Scientist: The target is a GNAT family N-acetyltransferase from Actinomycetes.

Target sequence: MMDATKALMLTPADGPALSAVAELVAAAVNRREALGLAGPLTAGEYRAHLERLLELAAAGDAGLGVVTDAQGVVLGTAQWTRSPYRTRRVLAEIDRVCVAPHARGFGVGRILVELAVADAADHGVEVLGLEVRGNNHGALALYERCGFRRTGLIPNAVAEDLDRYDVVLMHRELPRPHGLRLVGSEPIGSGSSTPRRAG

Starting binder: MKKLKLAENEIFKGFRDPEYAKKLKEFVKKSKEYSEEEKKRIISLLEKAFKGKKRTPEERQILTNLVVIRLIAKGQ

Predicted starting complex, target first:
Amino acid sequence: MMDATKALMLTPADGPALSAVAELVAAAVNRREALGLAGPLTAGEYRAHLERLLELAAAGDAGLGVVTDAQGVVLGTAQWTRSPYRTRRVLAEIDRVCVAPHARGFGVGRILVELAVADAADHGVEVLGLEVRGNNHGALALYERCGFRRTGLIPNAVAEDLDRYDVVLMHRELPRPHGLRLVGSEPIGSGSSTPRRAG
Amino acid sequence: MKKLKLAENEIFKGFRDPEYAKKLKEFVKKSKEYSEEEKKRIISLLEKAFKGKKRTPEERQILTNLVVIRLIAKGQ
Repeated sequence: MMDATKALMLTPADGPALSAVAELVAAAVNRREALGLAGPLTAGEYRAHLERLLELAAAGDAGLGVVTDAQGVVLGTAQWTRSPYRTRRVLAEIDRVCVAPHARGFGVGRILVELAVADAADHGVEVLGLEVRGNNHGALALYERCGFRRTGLIPNAVAEDLDRYDVVLMHRELPRPHGLRLVGSEPIGSGSSTPRRAG
Repeated sequence: MKKLKLAENEIFKGFRDPEYAKKLKEFVKKSKEYSEEEKKRIISLLEKAFKGKKRTPEERQILTNLVVIRLIAKGQ
């Protein structure tokens, strides 16, 4: 076991950790890592984004997670945000999953994703989604190990210079309250008396 | 830095699932990582969550962190 490794959701009171996250993400973006952000990006610019995210978190509509080592050094981060649509409040997205280069290959990414899943579920999220470039096989494998399944594809939807990359959509269903009727995609008039559910 | 072996078949089943809540309580009771005061606090929080009672952000963080700690421990 990696003793003293910590995984926690940040609040505005965690100023030094927020600054470290901002530095981590800005550096990754400036290395052109696929985080859905275009460089150049300063740590100060990303810190402002984190402050806005934490306003949403105070309302229970987002979360910002980190993993640190025994000394409190940030090894990685991830966030989730609830859908802004009133009919989709059970849906949230994970993004900005970023592991420091020296911490890769040690399971930090999976810890971050599972932390975000648990936090989102505890705030009433029932479906988590994310987007991965189709050529990012490492991220695809990570999310599949975390129980996400591929649910869709947007062909050639990411532009970087002259390159075009697919967007792979992946989703994970989370625990739900009892008594829900999961209608799914049941055709109208099927004649079944049993409530329908996907899969 | 030592590579973590995470429990591959361990899935978060929710704090309101009776069997999963029991597993979390048993993990806490057997842990060498928590003081007796911490064990009592965490078990109380697990009962609050099981009953669907409101918790502060700090209290929620304690339980979400427990899920991750257990995931790591079960992989060893």

Structures and outcomes alike are computed here, not measured, so any effect on binding we discuss is a prediction. The first variant is M1I + L4F + R55S. What consequence does it have for the binding of the binder to the target?

Colleague: The template, meaning the best design so far, is the starting binder itself. Its Met1 and Leu4 sit in the loop that opens the chain. Met1 rests on the target's Ala103 and Phe106. Leu4 touches the target's Met2 and Ile111, and its backbone hydrogen-bonds with the backbone of Phe106. Arg55, in a later loop, forms a salt bridge, a pairing of opposite charges, with the target's Asp122. Binding is predicted to become much weaker, so the template stays. The model finds no reliable placement for the variant, so there are no new contacts to read. Serine has no charge to offer Asp122, which may contribute, but the three mutations can't be separated.

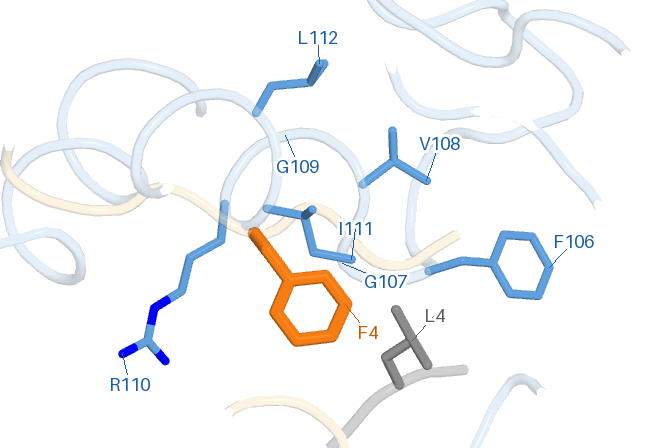
Close-up of L4F, with the old side chain in gray, the new one in orange and the target's Phe106, Gly107, Val108, Gly109, Arg110, Ile111 and Leu112 in blue, the variant laid onto the earlier design's pose. In every panel, a dashed line is a polar contact in that particular model; the text follows the consensus of the predictions, so the two can differ.

Scientist: Next, E10S + F15L. True or false: it would boost the binder's affinity for the target.

Colleague: Both residues are in the first loop. Glu10 only grazes the target's Arg110, while Phe15 lies against Asp122. False; predicted affinity goes down, and by a lot. The template is kept. Again the predicted complex is too uncertain to show what Ser10 and Leu15 do. Leucine is smaller than phenylalanine and not aromatic, so it may cover that spot less well, though the loss of Glu10's negative charge near Arg110 could matter too.

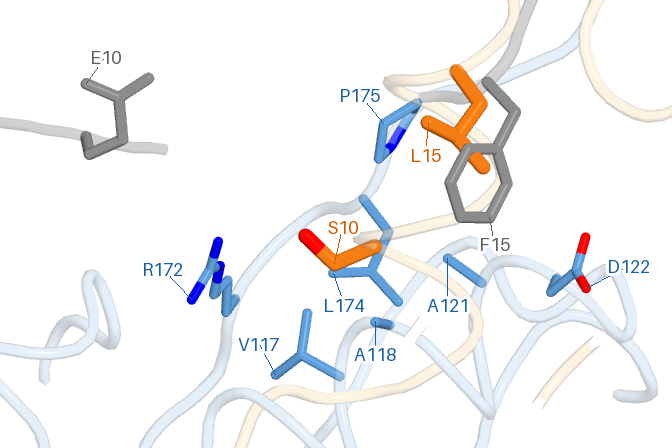
Close-up of E10S and F15L beside the target's Val117, Ala118, Ala121, Asp122, Arg172, Leu174 and Pro175, the variant laid onto the earlier design's pose.

Scientist: Now a single mutation, Q61S. Would it leave the binder binding the target any differently from the template?

Colleague: Gln61 is on the binder's third helix. It lies against the target's Leu8, and its side chain hydrogen-bonds to the backbone of Met9. Yes, it is expected to bind much more weakly, and the template doesn't change. No trustworthy contact remains for Ser61. Here the mutation stands alone, so the drop belongs to it. Serine is polar as well, but shorter, and probably can't cover Leu8 and reach Met9 as glutamine does.

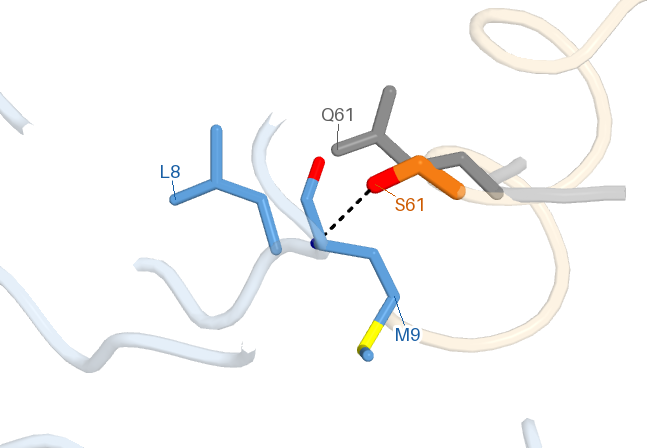
Close-up of Q61S beside the target's Leu8 and Met9.

Scientist: What consequence does I11Q have for the binding of the binder to the target?

Colleague: Ile11, in the first loop, has only slight contact with the target's Arg172. Binding is predicted to become stronger, a plain gain, so the template now carries Gln11. The new side chain hydrogen-bonds to the backbone of the target's Arg145, and the neighbouring Phe12 gains a hydrogen bond from its own backbone to Arg172. The likely reason is polarity: glutamine can form a hydrogen bond through its side chain and isoleucine can't.

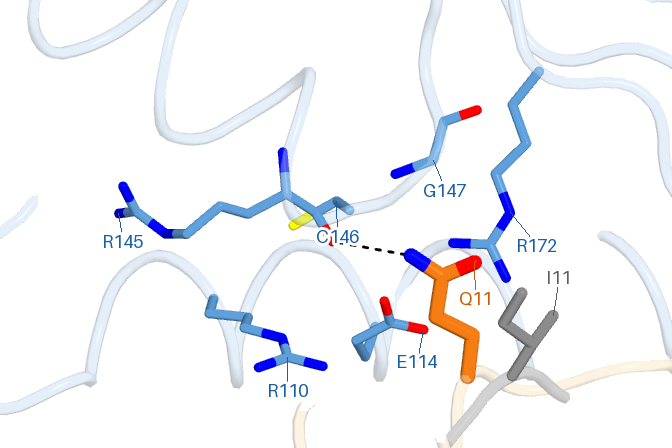
Close-up of I11Q beside the target's Arg110, Glu114, Arg145, Cys146, Gly147 and Arg172.

Scientist: On that new template, M1I + A7W + E8Q. True or false: it would boost the binder's affinity for the target.

Colleague: Met1 now touches the target's Leu75 as well as Ala103 and Phe106. Ala7 hydrogen-bonds to Arg110 through its backbone, and Glu8 makes a salt bridge with that same arginine. False; the modelled affinity drops sharply, and the template stands. The variant's pose is unreliable, so its contacts can't be compared. Gln8 has no charge to pair with Arg110, and that may hurt, but Trp7 is also far bulkier than alanine, and nothing here tells the two apart.

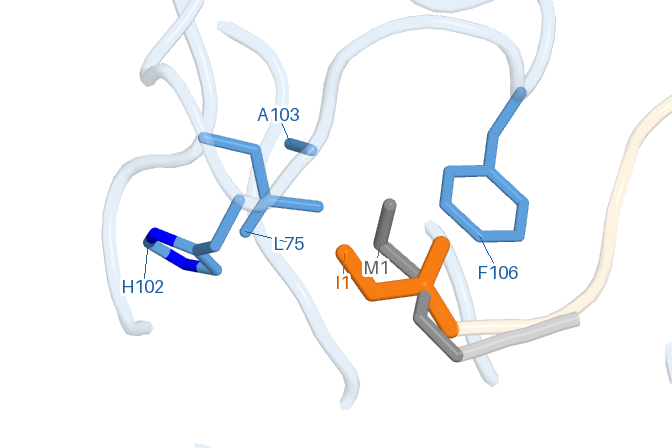
Close-up of M1I beside the target's Leu75, His102, Ala103 and Phe106.

Scientist: Would K13W + F15L + V67F leave the binder binding the target any differently from the template?

Colleague: Lys13, in the first loop, just reaches the target's Pro175. Phe15 lies on Asp122, and Val67, on the third helix, sits against Ala118. Yes, much more weakly, by the prediction, and the template is unchanged. No dependable contacts come out of the model for the new residues. F15L has now been part of two steep losses, each time in company. Phe67 is also larger than valine and may crowd Ala118, so the blame stays shared.

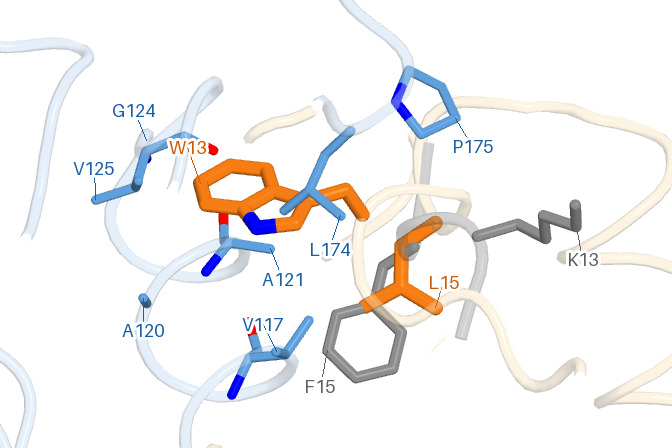
Close-up of K13W and F15L beside the target's Val117, Ala120, Ala121, Gly124, Val125, Leu174 and Pro175, the variant laid onto the earlier design's pose.

Scientist: What consequence does K2R + R60P have for the binding of the binder to the target?

Colleague: Lys2 brushes the target's Met1 and Phe106. Arg60, on the third helix, does more: its side chain forms a salt bridge with Asp122, hydrogen-bonds to that residue's backbone and touches His123. Binding is predicted to become far weaker, and the template remains. Neither new residue can be placed with any confidence. K2R keeps the positive charge, whereas R60P removes one facing an aspartate, so R60P looks the likelier culprit, though the pair isn't split.

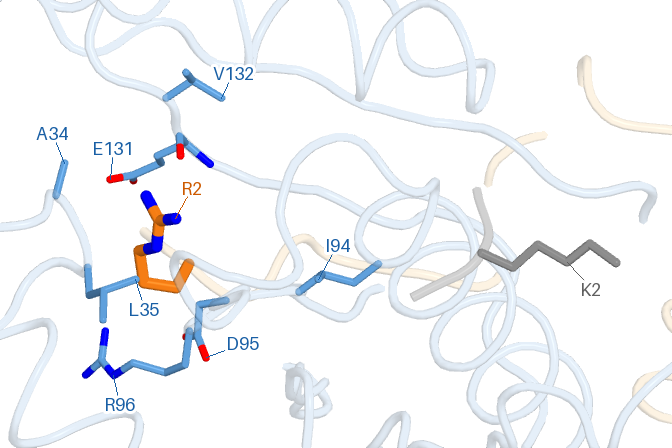
Close-up of K2R beside the target's Ala34, Leu35, Ile94, Asp95, Arg96, Glu131 and Val132, the variant laid onto the earlier design's pose.

Scientist: K13G + N65Q. True or false: it would boost the binder's affinity for the target.

Colleague: Lys13 is still only at the edge of Pro175. Asn65, on the third helix, lightly meets the target's Ala7 and Leu8. True; predicted affinity goes up, by a large step, and both mutations join the template. Gln65's side chain now hydrogen-bonds to the backbone of the target's Ala7, while Gly13 keeps its slight touch on Pro175. Elsewhere, the backbones of Glu10 and Phe12 gain hydrogen bonds to Arg110 and Glu114, and Val68 settles on Ile111. Glutamine is longer than asparagine, which probably helps it reach, but the share due to Gly13 is unknown.

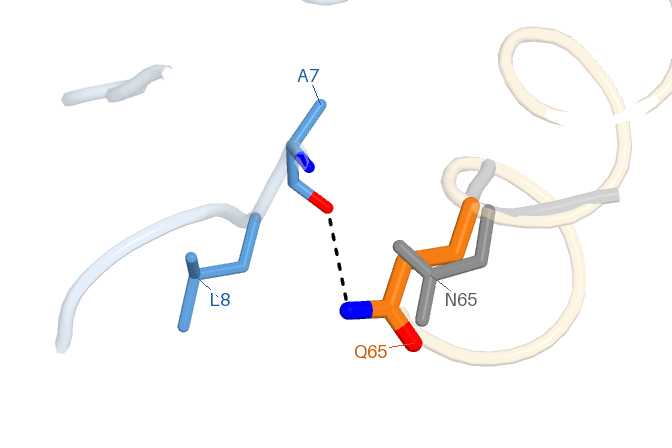
Close-up of N65Q beside the target's Ala7 and Leu8.

Scientist: Would A7P + K53E + L71M leave the binder binding the target any differently from the template?

Colleague: The binder's Ala7 offers its backbone hydrogen bond to the target's Arg110, Lys53 has no steady contact, and Leu71, on the third helix, lies against Glu114. Yes, more strongly, the prediction says, by a plain margin, so all three mutations are carried forward. Pro7 keeps the backbone bond to Arg110, Glu53 still meets nothing, and Met71 now touches Ile111 as well as Glu114. Met71's added nonpolar contact is a plausible source of the gain, but no variant isolates it.

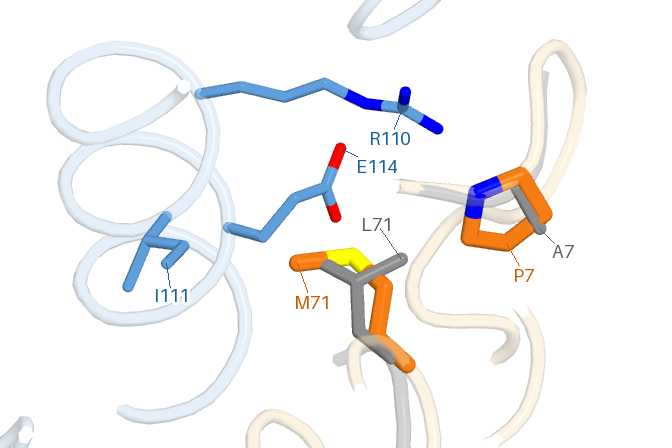
Close-up of L71M and A7P beside the target's Arg110, Ile111 and Glu114.

Scientist: What consequence does K2M have for the binding of the binder to the target?

Colleague: Lys2 has only a faint contact with Phe106. None to speak of; binding is predicted to stay about the same, and the template is left as it is. Met2 rests on the target's Asp69 instead. Swapping a charged residue for a nonpolar one changes little here, probably because lysine was contributing little.

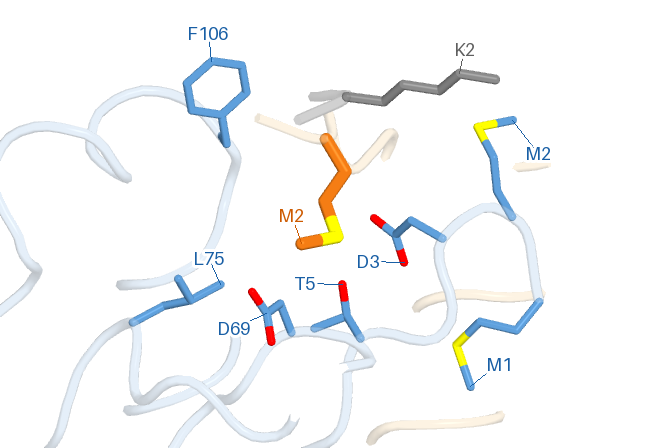
Close-up of K2M beside the target's Met1, Met2, Asp3, Thr5, Asp69, Leu75 and Phe106.

Scientist: Position 13 again, now G13W on its own. True or false: it would boost the binder's affinity for the target.

Colleague: Gly13 makes only a light contact with Pro175. False; the computed affinity goes down, clearly though not drastically, and the template keeps its glycine. Trp13 does lie against Pro175, a reasonable partner for an aromatic ring. But Gln11's hydrogen bond to the backbone of Arg145 disappears. The bulk of tryptophan may disturb the loop enough to cost more than the new contact brings.

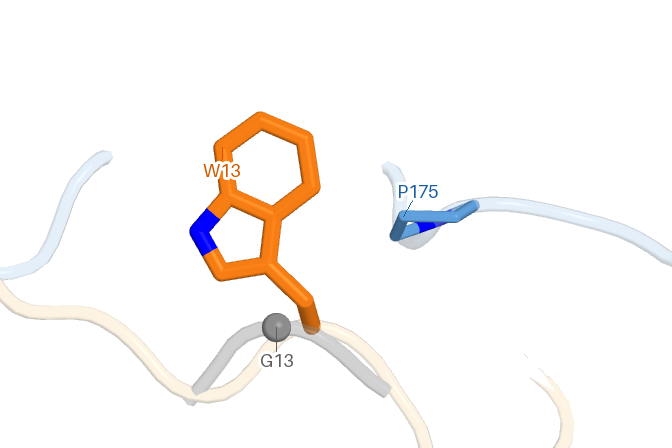
Close-up of G13W beside the target's Pro175.

Scientist: Would P7T + Q11L + V68E leave the binder binding the target any differently from the template?

Colleague: Pro7 holds Arg110 through its backbone, Gln11's side chain holds the backbone of Arg145, and Val68, on the third helix, nestles against the target's Ala7, Ile111 and Leu115. Yes, far more weakly, as modelled, and the template stays put. The complex is no longer predicted clearly enough to list contacts. Glu68 would put a charge against nonpolar residues, a likely problem, but Leu11 also lacks glutamine's hydrogen-bonding side chain, so the loss can't be apportioned.

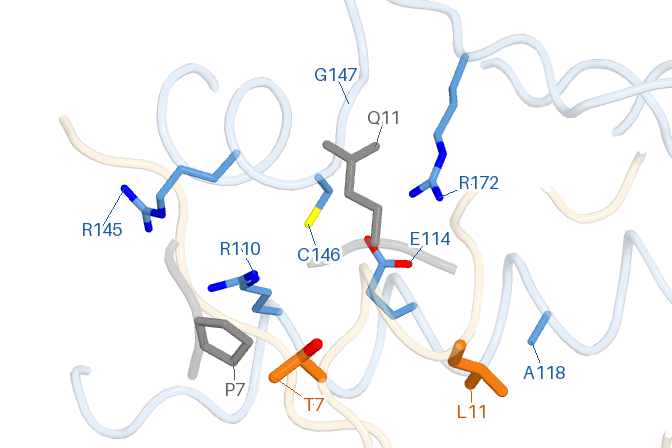
Close-up of Q11L and P7T beside the target's Arg110, Glu114, Ala118, Arg145, Cys146, Gly147 and Arg172, the variant laid onto the earlier design's pose.

Scientist: What consequence does Q11R + F12Y + R60Y have for the binding of the binder to the target?

Colleague: Gln11 has its bond to Arg145. Phe12 sits on Val117, Ala118 and Ala121, with backbone hydrogen bonds to Glu114 and Arg172. Arg60 grips Asp122 and touches His123. Binding is predicted to become much weaker, and the template holds. With no firm pose, the new contacts are unknown. Tyrosine at 60 gives up the positive charge facing Asp122, and Arg11 adds one near the target's Arg145; either could hurt.

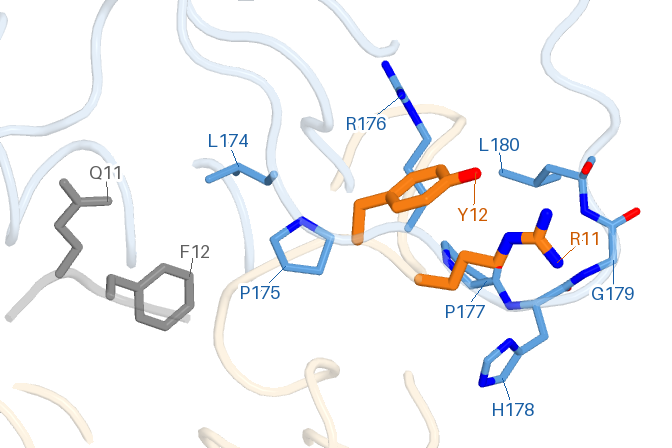
Close-up of F12Y and Q11R beside the target's Leu174, Pro175, Arg176, Pro177, His178, Gly179 and Leu180, the variant laid onto the earlier design's pose.

Scientist: M1L + E8D + Q61A. True or false: it would boost the binder's affinity for the target.

Colleague: Met1 covers Leu75, Ala103 and Phe106, Glu8 now only skims Arg110, and Gln61 touches Leu8 and Met9 while bonding to Met9's backbone. False; predicted affinity falls steeply, and the template is retained. This time the contacts are readable. Leu1 loses Leu75, Asp8 stays loosely near Arg110 and Arg145, and Ala61 has no steady contact at all. Gln65's bond to the target's Ala7 goes too. Alanine is small and can't hydrogen-bond through its side chain, which fits the loss seen with Q61S alone.

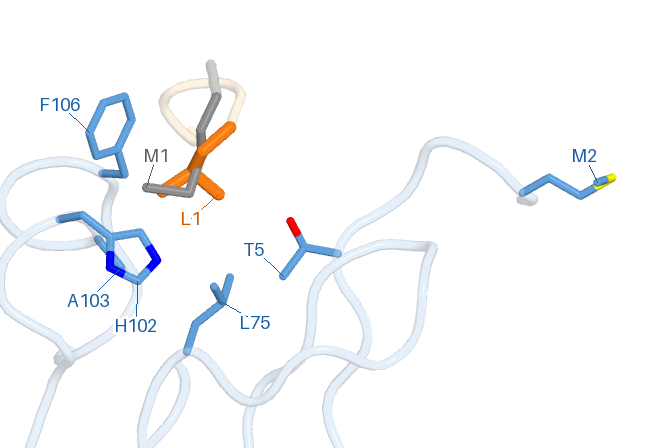
Close-up of M1L beside the target's Met2, Thr5, Leu75, His102, Ala103 and Phe106.

Scientist: Would M1Q + F12Y leave the binder binding the target any differently from the template?

Colleague: Met1 has the same nonpolar neighbours as before, and Phe12 its place on Val117, Ala118 and Ala121 plus the backbone bonds to Glu114 and Arg172. Yes, more weakly, by a plain predicted margin, so the template is kept. Gln1 retains only Phe106. Tyr12 stays on Ala118 and Ala121 and meets Pro175, but loses Val117 and both backbone bonds. Gln11's bond to Arg145 goes, as do Arg60's touch on His123 and Val68's on Ile111. Both mutations bring polarity to nonpolar surroundings, a likely handicap.

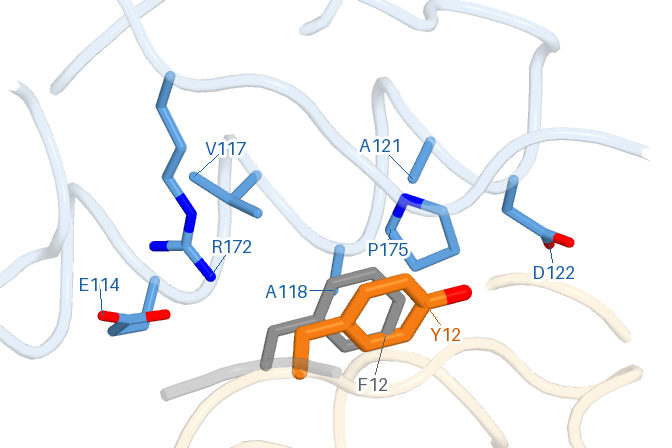
Close-up of F12Y beside the target's Glu114, Val117, Ala118, Ala121, Asp122, Arg172 and Pro175.

Scientist: R60K keeps the positive charge. What consequence does it have for the binding of the binder to the target?

Colleague: Arg60 has its salt bridge and hydrogen bond at Asp122, and its contact with His123. Binding is nevertheless predicted to become far weaker, and the template keeps arginine. Lys60 still touches Asp122, but the salt bridge, the hydrogen bond and His123 are all gone. Glu8 gains a backbone bond to Arg110, while Thr64, Gln65 and Val67 lose contacts with Asp119, Ala7 and Ala118. A positive charge alone seems not to be enough; arginine's larger, hydrogen-bonding head group probably matters.

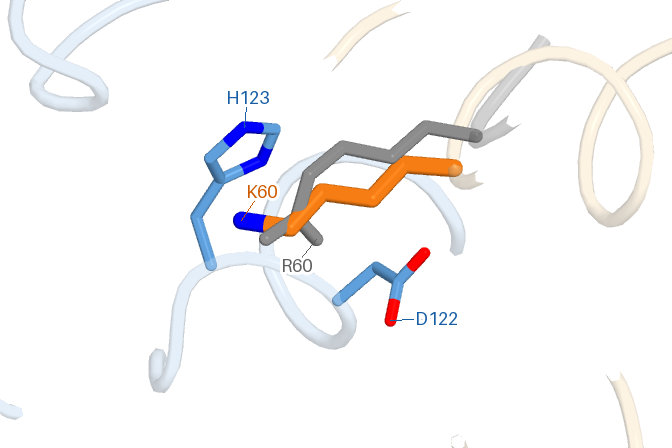
Close-up of R60K beside the target's Asp122 and His123.

Scientist: K2W + Q65A. True or false: it would boost the binder's affinity for the target.

Colleague: Lys2 is lightly placed at Phe106, and Gln65's side chain bonds to the backbone of the target's Ala7. False; affinity is predicted to go down substantially, and the template stays. Trp2 lands on the target's Met2, while Ala65 has only a slight contact with Ala7. Alanine's side chain can't make that hydrogen bond, a likely part of the loss, though Trp2 is never tried alone.

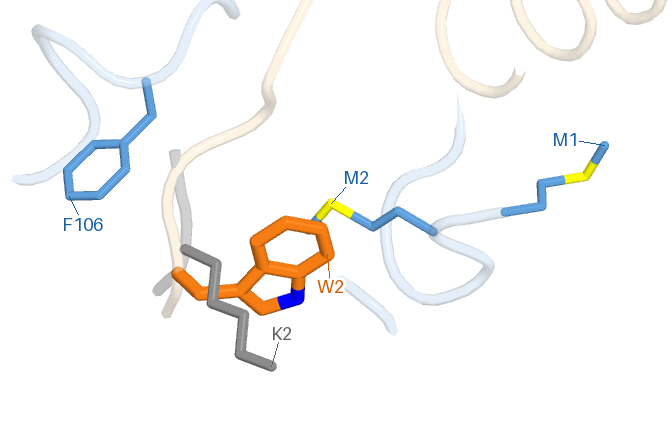
Close-up of K2W beside the target's Met1, Met2 and Phe106.

Scientist: Would K2E + F12Y leave the binder binding the target any differently from the template?

Colleague: Lys2 and Phe12 have the contacts already described. Yes, much more weakly, the model predicts, and the template is unchanged. Glu2 still just meets Phe106. Tyr12 again swaps Val117 and its backbone bonds for Pro175. Gln11 moves onto Arg172 and loses its bond to Arg145, and Val68 loses Ala7 and Ile111. The same changes around Tyr12 appear with M1Q, so its added polarity is a reasonable suspect, but Glu2 may contribute.

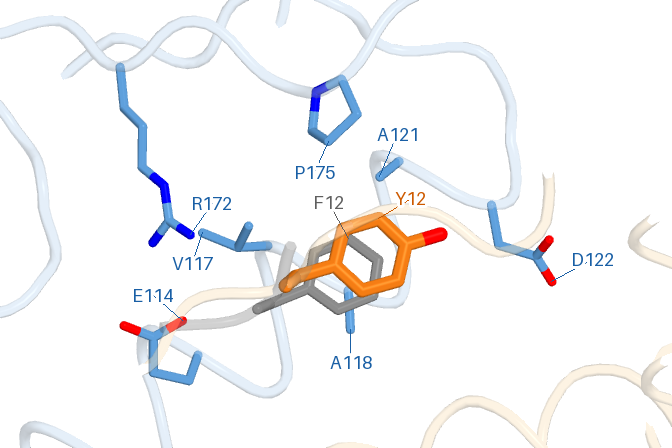
Close-up of F12Y beside the target's Glu114, Val117, Ala118, Ala121, Asp122, Arg172 and Pro175.

Scientist: So which design comes out best overall?

Colleague: The template carrying A7P, I11Q, K13G, K53E, N65Q and L71M, which is predicted to bind far more strongly than the starting binder.

Final binder: MKKLKLPENEQFGGFRDPEYAKKLKEFVKKSKEYSEEEKKRIISLLEKAFKGEKRTPEERQILTQLVVIRMIAKGQ

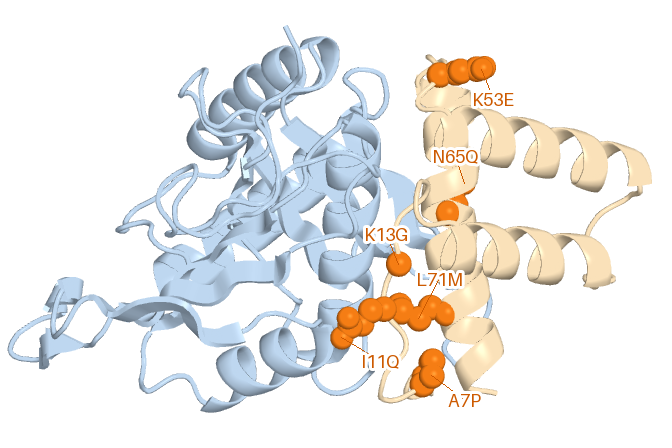
The whole final complex, with the target in pale blue, the binder in pale orange and the side chains that differ from the start as orange spheres.

Scientist: What does this target want from a binder, then?

Colleague: The predictions favor polar side chains that reach the target's backbone at a few points. Glutamine at 61 is the best supported, since serine alone costs a lot. Glutamine at 11 improves on isoleucine by itself, and glutamine at 65 arrives with a large gain, though alongside K13G. At 60, facing Asp122, they favor arginine specifically, because even lysine falls far short.

Between those anchors, the surface calls for nonpolar side chains: methionine at 1, phenylalanine at 12 and 15, valine at 68. Every replacement tried there accompanies a loss, but always with other mutations, so that advice is softer. Methionine at 71 and proline at 7 are softer still, known only from a shared gain.

As for what to avoid, tryptophan at 13 is predicted to hurt even while touching Pro175, so a new contact isn't automatically a better interface. A charge at 68, against Ile111 and Leu115, also looks unwise. Position 2 carries little of the interface: methionine there changes almost nothing, so effort is better spent elsewhere.